Designing a minibinder for a GIY-YIG domain-containing protein

The target is a GIY-YIG domain-containing protein from Alphaproteobacteria.

Target sequence: MLLAGGFEHTADWVLVSGDLRPSEVLPKRRGVYAFMKDDDALYVGVATMGLAKRLYFYGRPGVTQRTSQRIGAALKAELEAGATIRIFTASPPDLEWNGLPVAGDAGLELGLIQTFRPPWNLRSSKAASSPGSL

Starting binder: NDLPYEEMVALFDATYDASKEARRQIATGAASPAVAAEMRALLARIDYLRAGDVPTDYRELRRLLRRLRRAIRQ

Predicted complex (target, then binder):
């Protein structure tokens, strides 16, 4: 399904001496990524400053990078339990609506989260008209 | 400027390791108050440059790393 949508299997998450790292060189371009366990999307995200940069921080998050810490810990736990977690990426083009810019990767991320409901993507507790959590 | 993937990873790894050591020295009191204050300022800037929504200035990051390593040795 992701392959038909233009995603590529670019790497696996691996532990190298206990450190979480991608198994392959990742693209530096921006895009959308999904962490897959078998056919299940565990997490979907967007990397506006580059896939290589964003995915690096799941293995070695800074102290203020809460999402990276949480997802990185979840990835390590799965790998320690013997799971294979694959990294799929795509870099869709930007789009327009009546001449106004639409970020293709951010829109795709949202669409995939709404469709697949990945368990590591937290739902907004204020999903009605609220701007979302800070 | 942009870096080859392997150089980016090496720089981020070195920065991560130095940041971890600096935080350890602050927490244990091994760094003097003056050195700890310098470390906190350097760490704040490093954390900003590591943010996913900020372009990474690799030249600045290298300068910060050098300064942080110097502070660690004090």
């Amino acid at each position: 399904m992701l392959l038909a949508g233009g995603f590529e299997h670019t790497a696996d998450w691996v532990l190298v001496s206990g450190d979480l790292r991608p198994s392959e060189v990742l693209p530096k371009r921006r895009g959308v990524y999904a962490f897959m366990k078998d056919d299940d999307a565990l997490y979907v995200g967007v990397a506006t400053m580059g896939l290589a940069k964003r995915l690096y921080f799941y293995g070695r998050p800074g102290v203020t990078q809460r999402t990276s810490q949480r997802i990185g810990a979840a990835l390590k736990a799965e790998l320690e339990a013997g799971a294979t977690i694959r990294i799929f990426t795509a870099s869709p083009p930007d789009l327009e609506w009546n001449g106004l810019p639409v970020a293709g990767d951010a829109g795709l991320e949202l669409g995939l989260i709404q469709t697949f409901r990945p368990p590591w993507n937290l739902r907004s507790s204020k999903a009605a008209s609220s701007p979302g959590s800070l | 400027n942009d870096l080859p993937y392997e150089e980016m990873v090496a720089l981020f790894d070195a920065t991560y390791d130095a940041s971890k050591e600096a935080r350890r020295q602050i927490a244990t009191g091994a760094a003097s108050p003056a050195v700890a204050a310098e470390m906190r300022a350097l760490l704040a800037r490093i954390d900003y440059l590591r943010a996913g929504d900020v372009p990474t200035d690799y030249r600045e990051l290298r300068r910060l790393l050098r300064r942080l390593r110097r502070a660690i040795r004090q």

Every structure and outcome here comes from prediction, and none from a laboratory measurement.

What happens if the first round makes the edit V9G in the starting binder, our reference? V9, in helix 1, only grazes the target's R21 and Y56. The edit is expected to hurt badly, and the binder can no longer be placed reliably. Such light contacts hardly explain this, but flexible glycine may destabilize the helix.

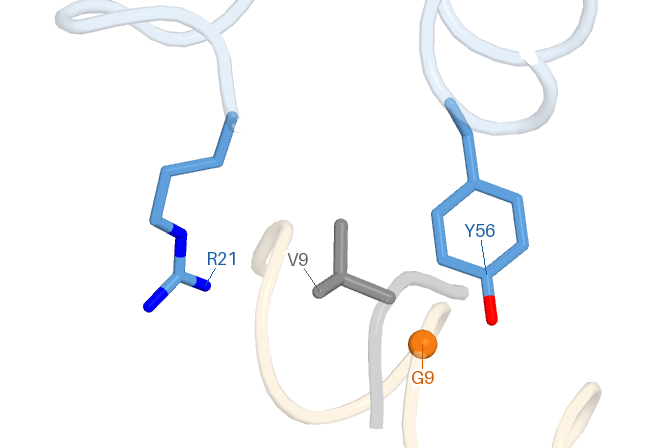
V9G is shown with the old side chain gray, the new one orange, and the target's R21 and Y56 blue. In every panel, a dashed line is a polar contact in that particular model; the text counts only contacts that most of the models share.

How about R50M with P55E? R50, in helix 2, rests on the target's F57 and hydrogen-bonds to its R60 backbone, while the loop residue P55 leans on the target's M49. The pair is computed to be favorable and becomes the reference. M50 stays against F57 and makes a backbone hydrogen bond to the target's Q65, and E55 just brushes the surface. Removing a positive charge and adding a negative one may suit this lysine- and arginine-rich face, though neither edit is tested alone.

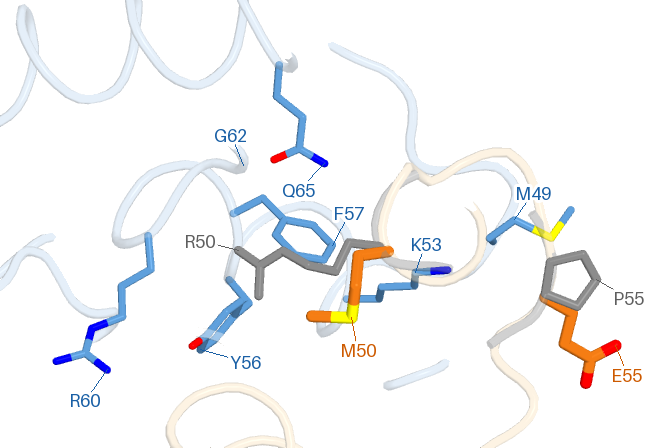
R50M and P55E appear with the target's M49, K53, F57, R60 and Q65.

Suppose we combine F12M with E55P? F12, in helix 1, lies against the target's K53 and Y56, and E55 skims its M49 and K53. This is computed to be strongly unfavorable. M12 touches Y56 and F57 but leaves K53, P55 has no lasting contact, and the binder's V54 loses its backbone bond to K53. A weaker hold on that lysine could be the cause.

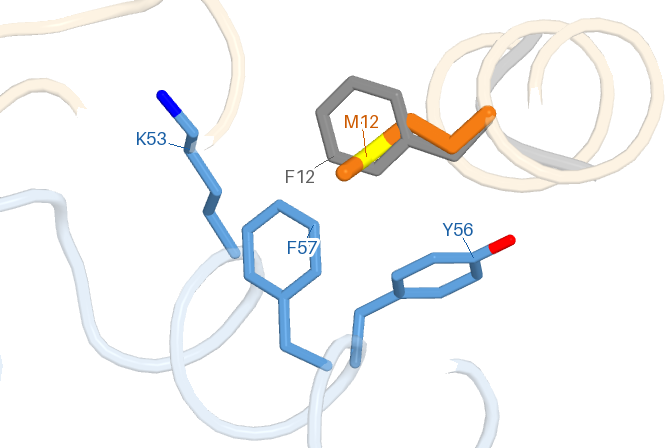
F12M is drawn beside the target's K53, Y56 and F57.

What do Y16D and R23Y do together? In helix 1, Y16 lies on the target's R60 and R23 on its V63. They are expected to hurt severely, leaving no trustworthy binding mode. Aspartate could pair with arginine but lacks a ring's broad surface, which may matter, though R23Y could equally be responsible.

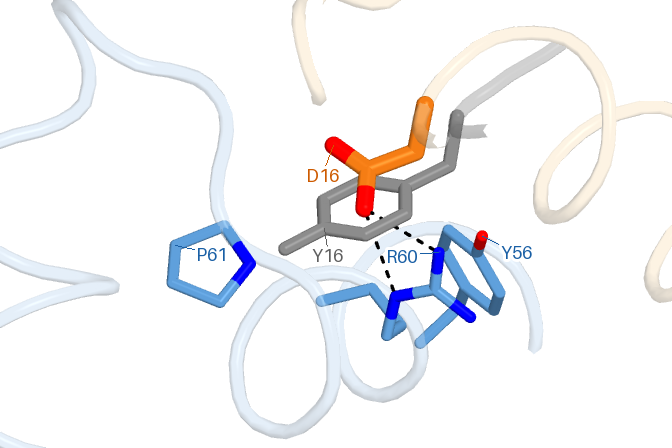
Y16D is seen with the target's Y56, R60 and P61.

What about two glutamates in helix 2, L49E and A51E? L49 bonds through its backbone to the target's K53, and A51 grazes its Q65. The computed outcome is about neutral, so the reference stands. E49 keeps the backbone bond and E51 adds another. Neither forms a salt bridge, which may be why the extra charge brings little.

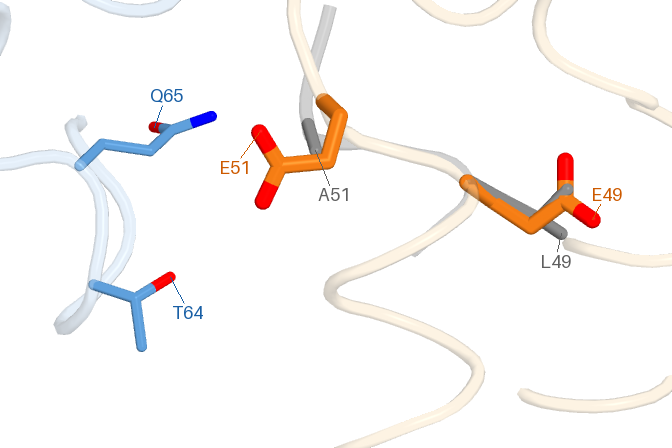
L49E and A51E are shown near the target's T64 and Q65.

How does Y5E fare alongside A51L? Y5, in helix 1, nestles against the target's V25, L26 and A52, while A51 hardly reaches its Q65. The pair is expected to hurt. E5 keeps V25 but trades L26 and A52 for P27 and K28, and L51 meets the target's F57 and Q65. These new contacts may not repay the loss of a ring on a hydrophobic patch.

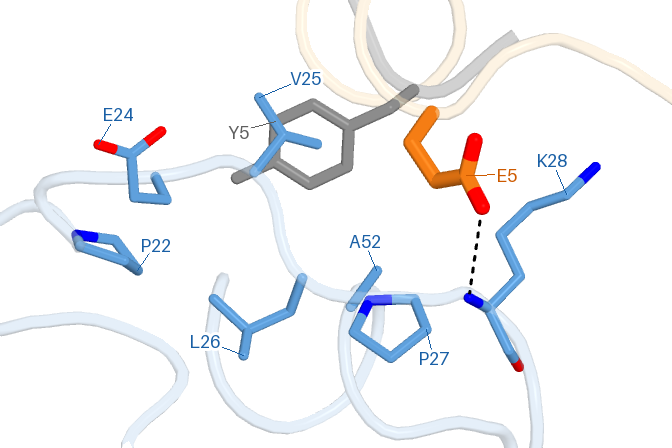
Y5E appears among the target's V25, L26, P27, K28 and A52.

What if we make only F12R, at the ring that covers the target's K53 and Y56? The edit is computed to be highly unfavorable. R12 touches Y56 and F57, the binder shifts, and its Y5 and M8 lose the target's L26 and A52, respectively. Charge repulsion from K53 may contribute, but methionine also gave up that contact, suggesting that the ring's shape matters.

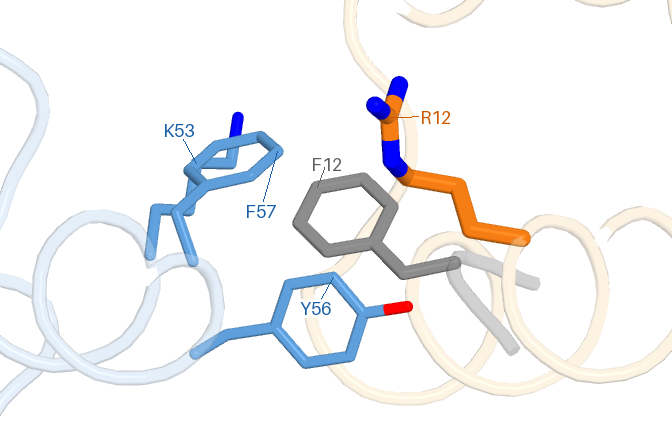
F12R is drawn with the target's K53, Y56 and F57.

And Y5M, replacing the tyrosine that sits on the target's V25, L26 and A52? It is expected to hurt greatly, and no dependable complex emerges. Hydrophobicity alone seems insufficient here, perhaps because a flexible chain cannot fill the space as tyrosine does.

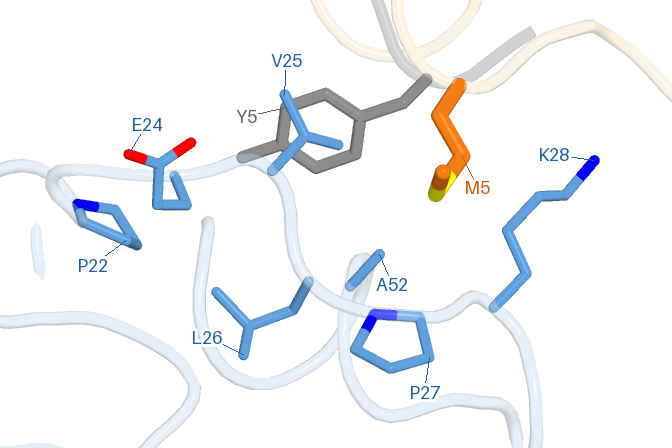
Y5M is shown beside the target's V25, L26 and A52.

Where do Y16M and T56I take us? Y16 rests on the target's R60, and the binder's loop residue T56 hydrogen-bonds to the target's K53. The result is computed to be unfavorable. M16 touches R60 and the target's Y56, and the binder's loop gains bonds elsewhere, but I56 can only lie against K53. Either the missing hydroxyl at 56 or the missing ring at 16 could account for the decline.

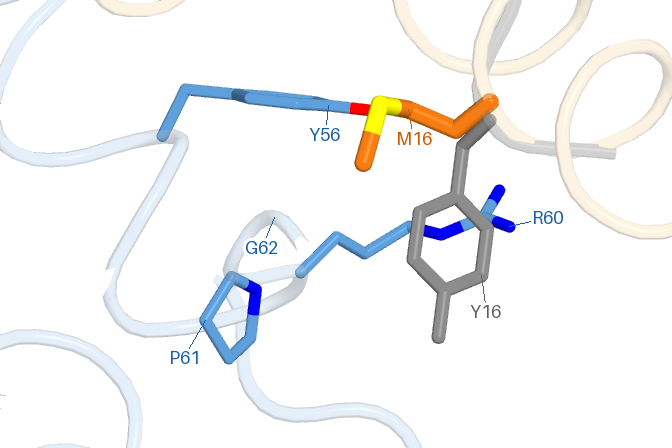
Y16M is seen with the target's Y56, R60, P61 and G62.

What comes of D17N, where helix 1 forms a salt bridge with the target's R60? The edit is expected to hurt a great deal. N17 makes only glancing contact with R60. Since asparagine is nearly the same size as aspartate, the lost negative charge is the likely reason.

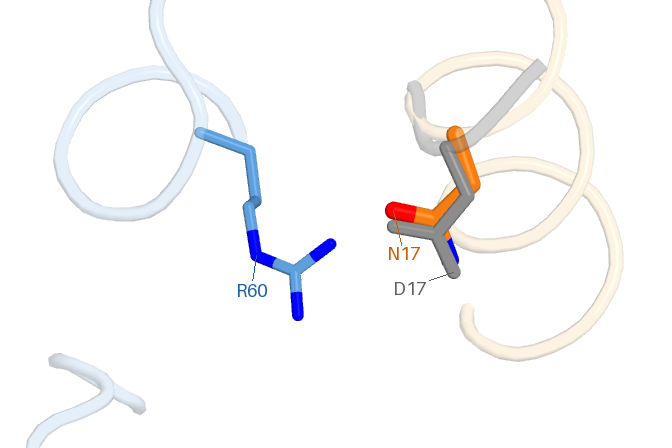
D17N is drawn next to the target's R60.

What about G52S, at a loop glycine that just brushes the target's M49? This is expected to help, and it joins the reference. The backbones of S52 and M50 now both bond to the target's K53, and the binder's D53 bonds to the target's T48. Serine may steady the loop in a shape that presents these groups well.

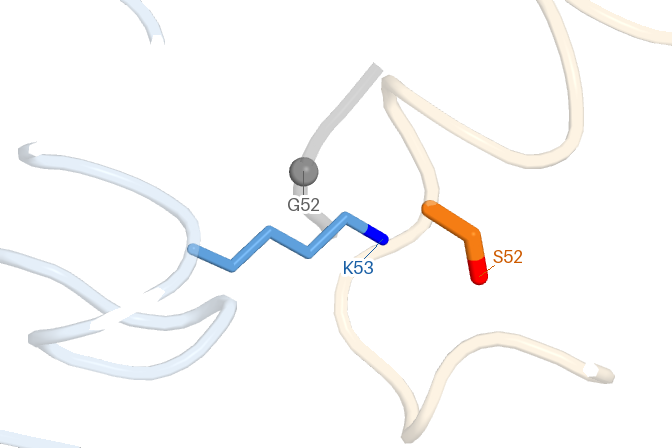
G52S is shown with the target's K53, the old binder overlaid on the new pose.

Now what do we make of E6Q with D53Q? E6, in helix 1, grazes the target's V25, and the loop residue D53 hydrogen-bonds to its T48. The pair is computed to be favorable, and both edits are carried forward. The glutamines keep the same contacts, so the gain has no clear structural explanation. The T48 bond evidently needs no charge.

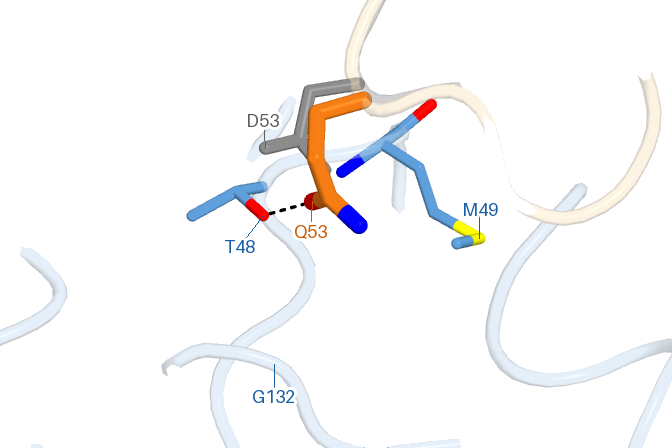
D53Q appears with the target's T48, M49 and G132.

Shall we try A51Y with R62S? In this reference A51 skims the target's M49 and L134, while R62, in helix 3, has no lasting target contact. Together they are expected to hurt badly. Y51 spreads over the target's F57, P61, G62 and Q65, but the binder loses its S52 bond to K53 and an E55 salt bridge to K28 that the reference has acquired. The large ring may displace the loop, though R62S could also affect the fold.

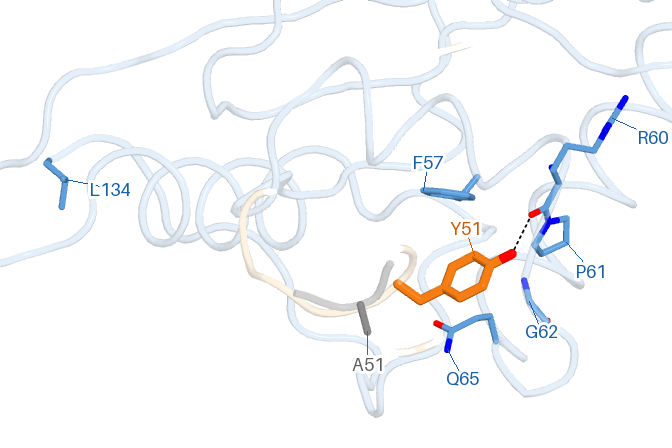
A51Y is drawn with the target's F57, R60, P61, G62 and Q65.

How do M8W and Q53D compare? M8, in helix 1, sits on the target's A52, and Q53 bonds to its T48. They are computed to be unfavorable. W8 extends to the target's K53 and Y56, and D53 adds a bond to its M49 backbone. Yet the binder's Y5 leaves L26, its L49 leaves K53, and its Y58 loses a hydrogen bond to K28. Tryptophan may crowd the interface, but undoing D53Q may cost something too.

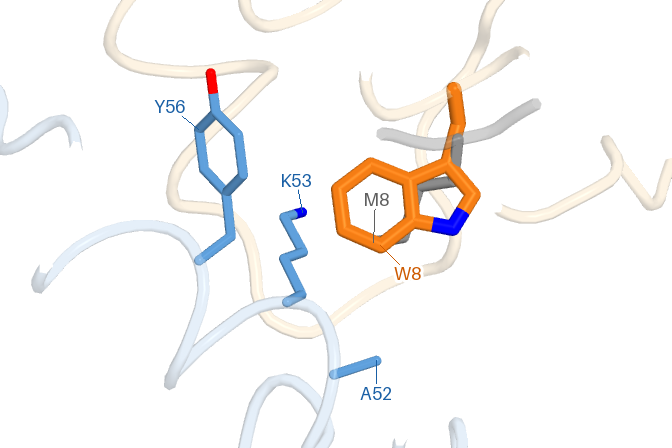
M8W is seen against the target's A52, K53 and Y56.

What follows from Y5F with V9T? Y5 covers the target's V25, L26 and A52, and V9 lightly touches its R21 and Y56. The pair is computed to be very unfavorable. Both new residues keep the same partners, so the contacts do not explain it. The tyrosine hydroxyl may matter, or position 9 may need valine's fully nonpolar side chain.

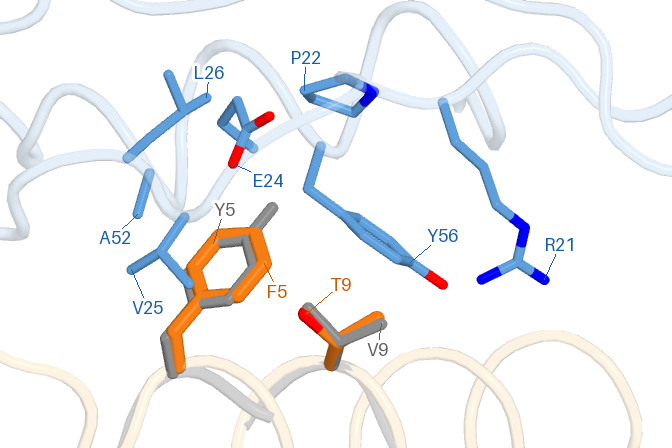
Y5F and V9T are shown with the target's R21, V25, L26, A52 and Y56.

What if M8Y comes with E55S? M8 touches the target's A52, and E55 pairs with its K28. These edits are expected to hurt severely. Y8 gains contact with the target's K53, but S55 has no steady partner, and the binder's D2 and Y58 also release K28. As with tryptophan at 8, Y5 leaves L26. Crowding and the lost charge are both plausible causes.

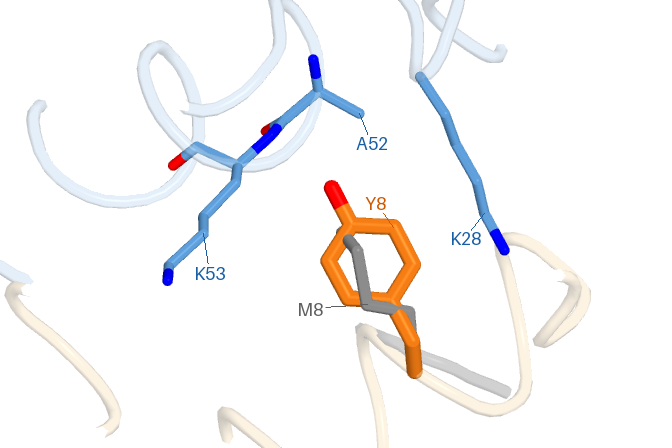
M8Y is drawn with the target's K28, A52 and K53.

And what of Y16F with A51G? Y16 lies on the target's R60, and A51 grazes its M49 and L134. They are expected to make little difference, so the reference stays. Both positions keep their contacts, suggesting that the ring at 16 can do without its hydroxyl.

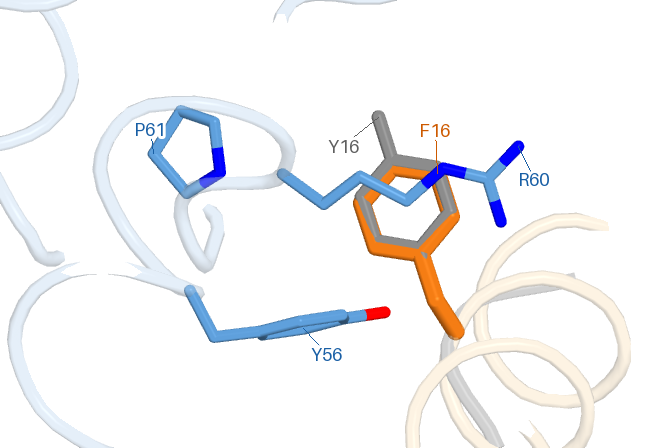
Y16F appears with the target's Y56, R60 and P61.

The best design carries R50M, P55E, G52S, E6Q and D53Q. It is computed to be far more favorable than the start, with a confidently predicted interface.

Final binder: NDLPYQEMVALFDATYDASKEARRQIATGAASPAVAAEMRALLARIDYLMASQVETDYRELRRLLRRLRRAIRQ

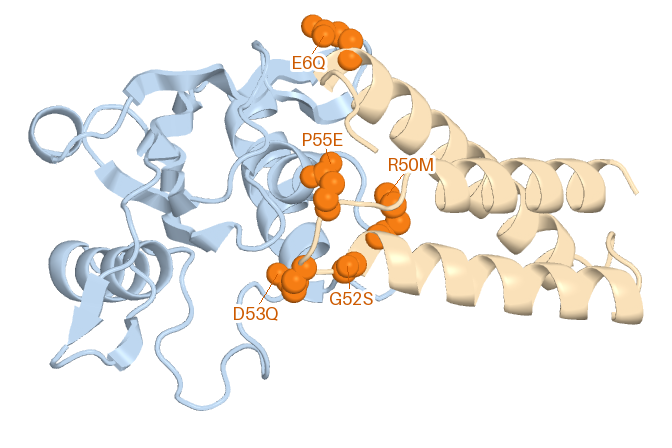
The final complex shows the target pale blue, the binder pale orange, and side chains that differ from the start as orange spheres.

So what does this target want? Along the binder's helix 1, the predictions favor tyrosine at 5 against the target's V25, L26 and A52, a slender methionine at 8, valine at 9, and phenylalanine at 12 over the target's K53 and Y56. They favor surrounding the target's R60 with an aromatic ring at 16 and acids at 13 and 17, although 13 was never varied.

Around helix 2 and the following loop, the preferred design sets methionine at 50 on the target's F57, and holds its K53 with the backbones of 49, 50 and serine 52, plus threonine 56. Glutamine 53 bonds to the target's T48, while the binder's D2, E55 and Y58 gather around its K28.

The clearest predicted penalties come from glycine at 9, methionine at 5, arginine at 12 and loss of the charge at 17. Bulky residues at 8 and 51 also look risky, though they were tried only in pairs: in these models, their added contacts came with losses elsewhere.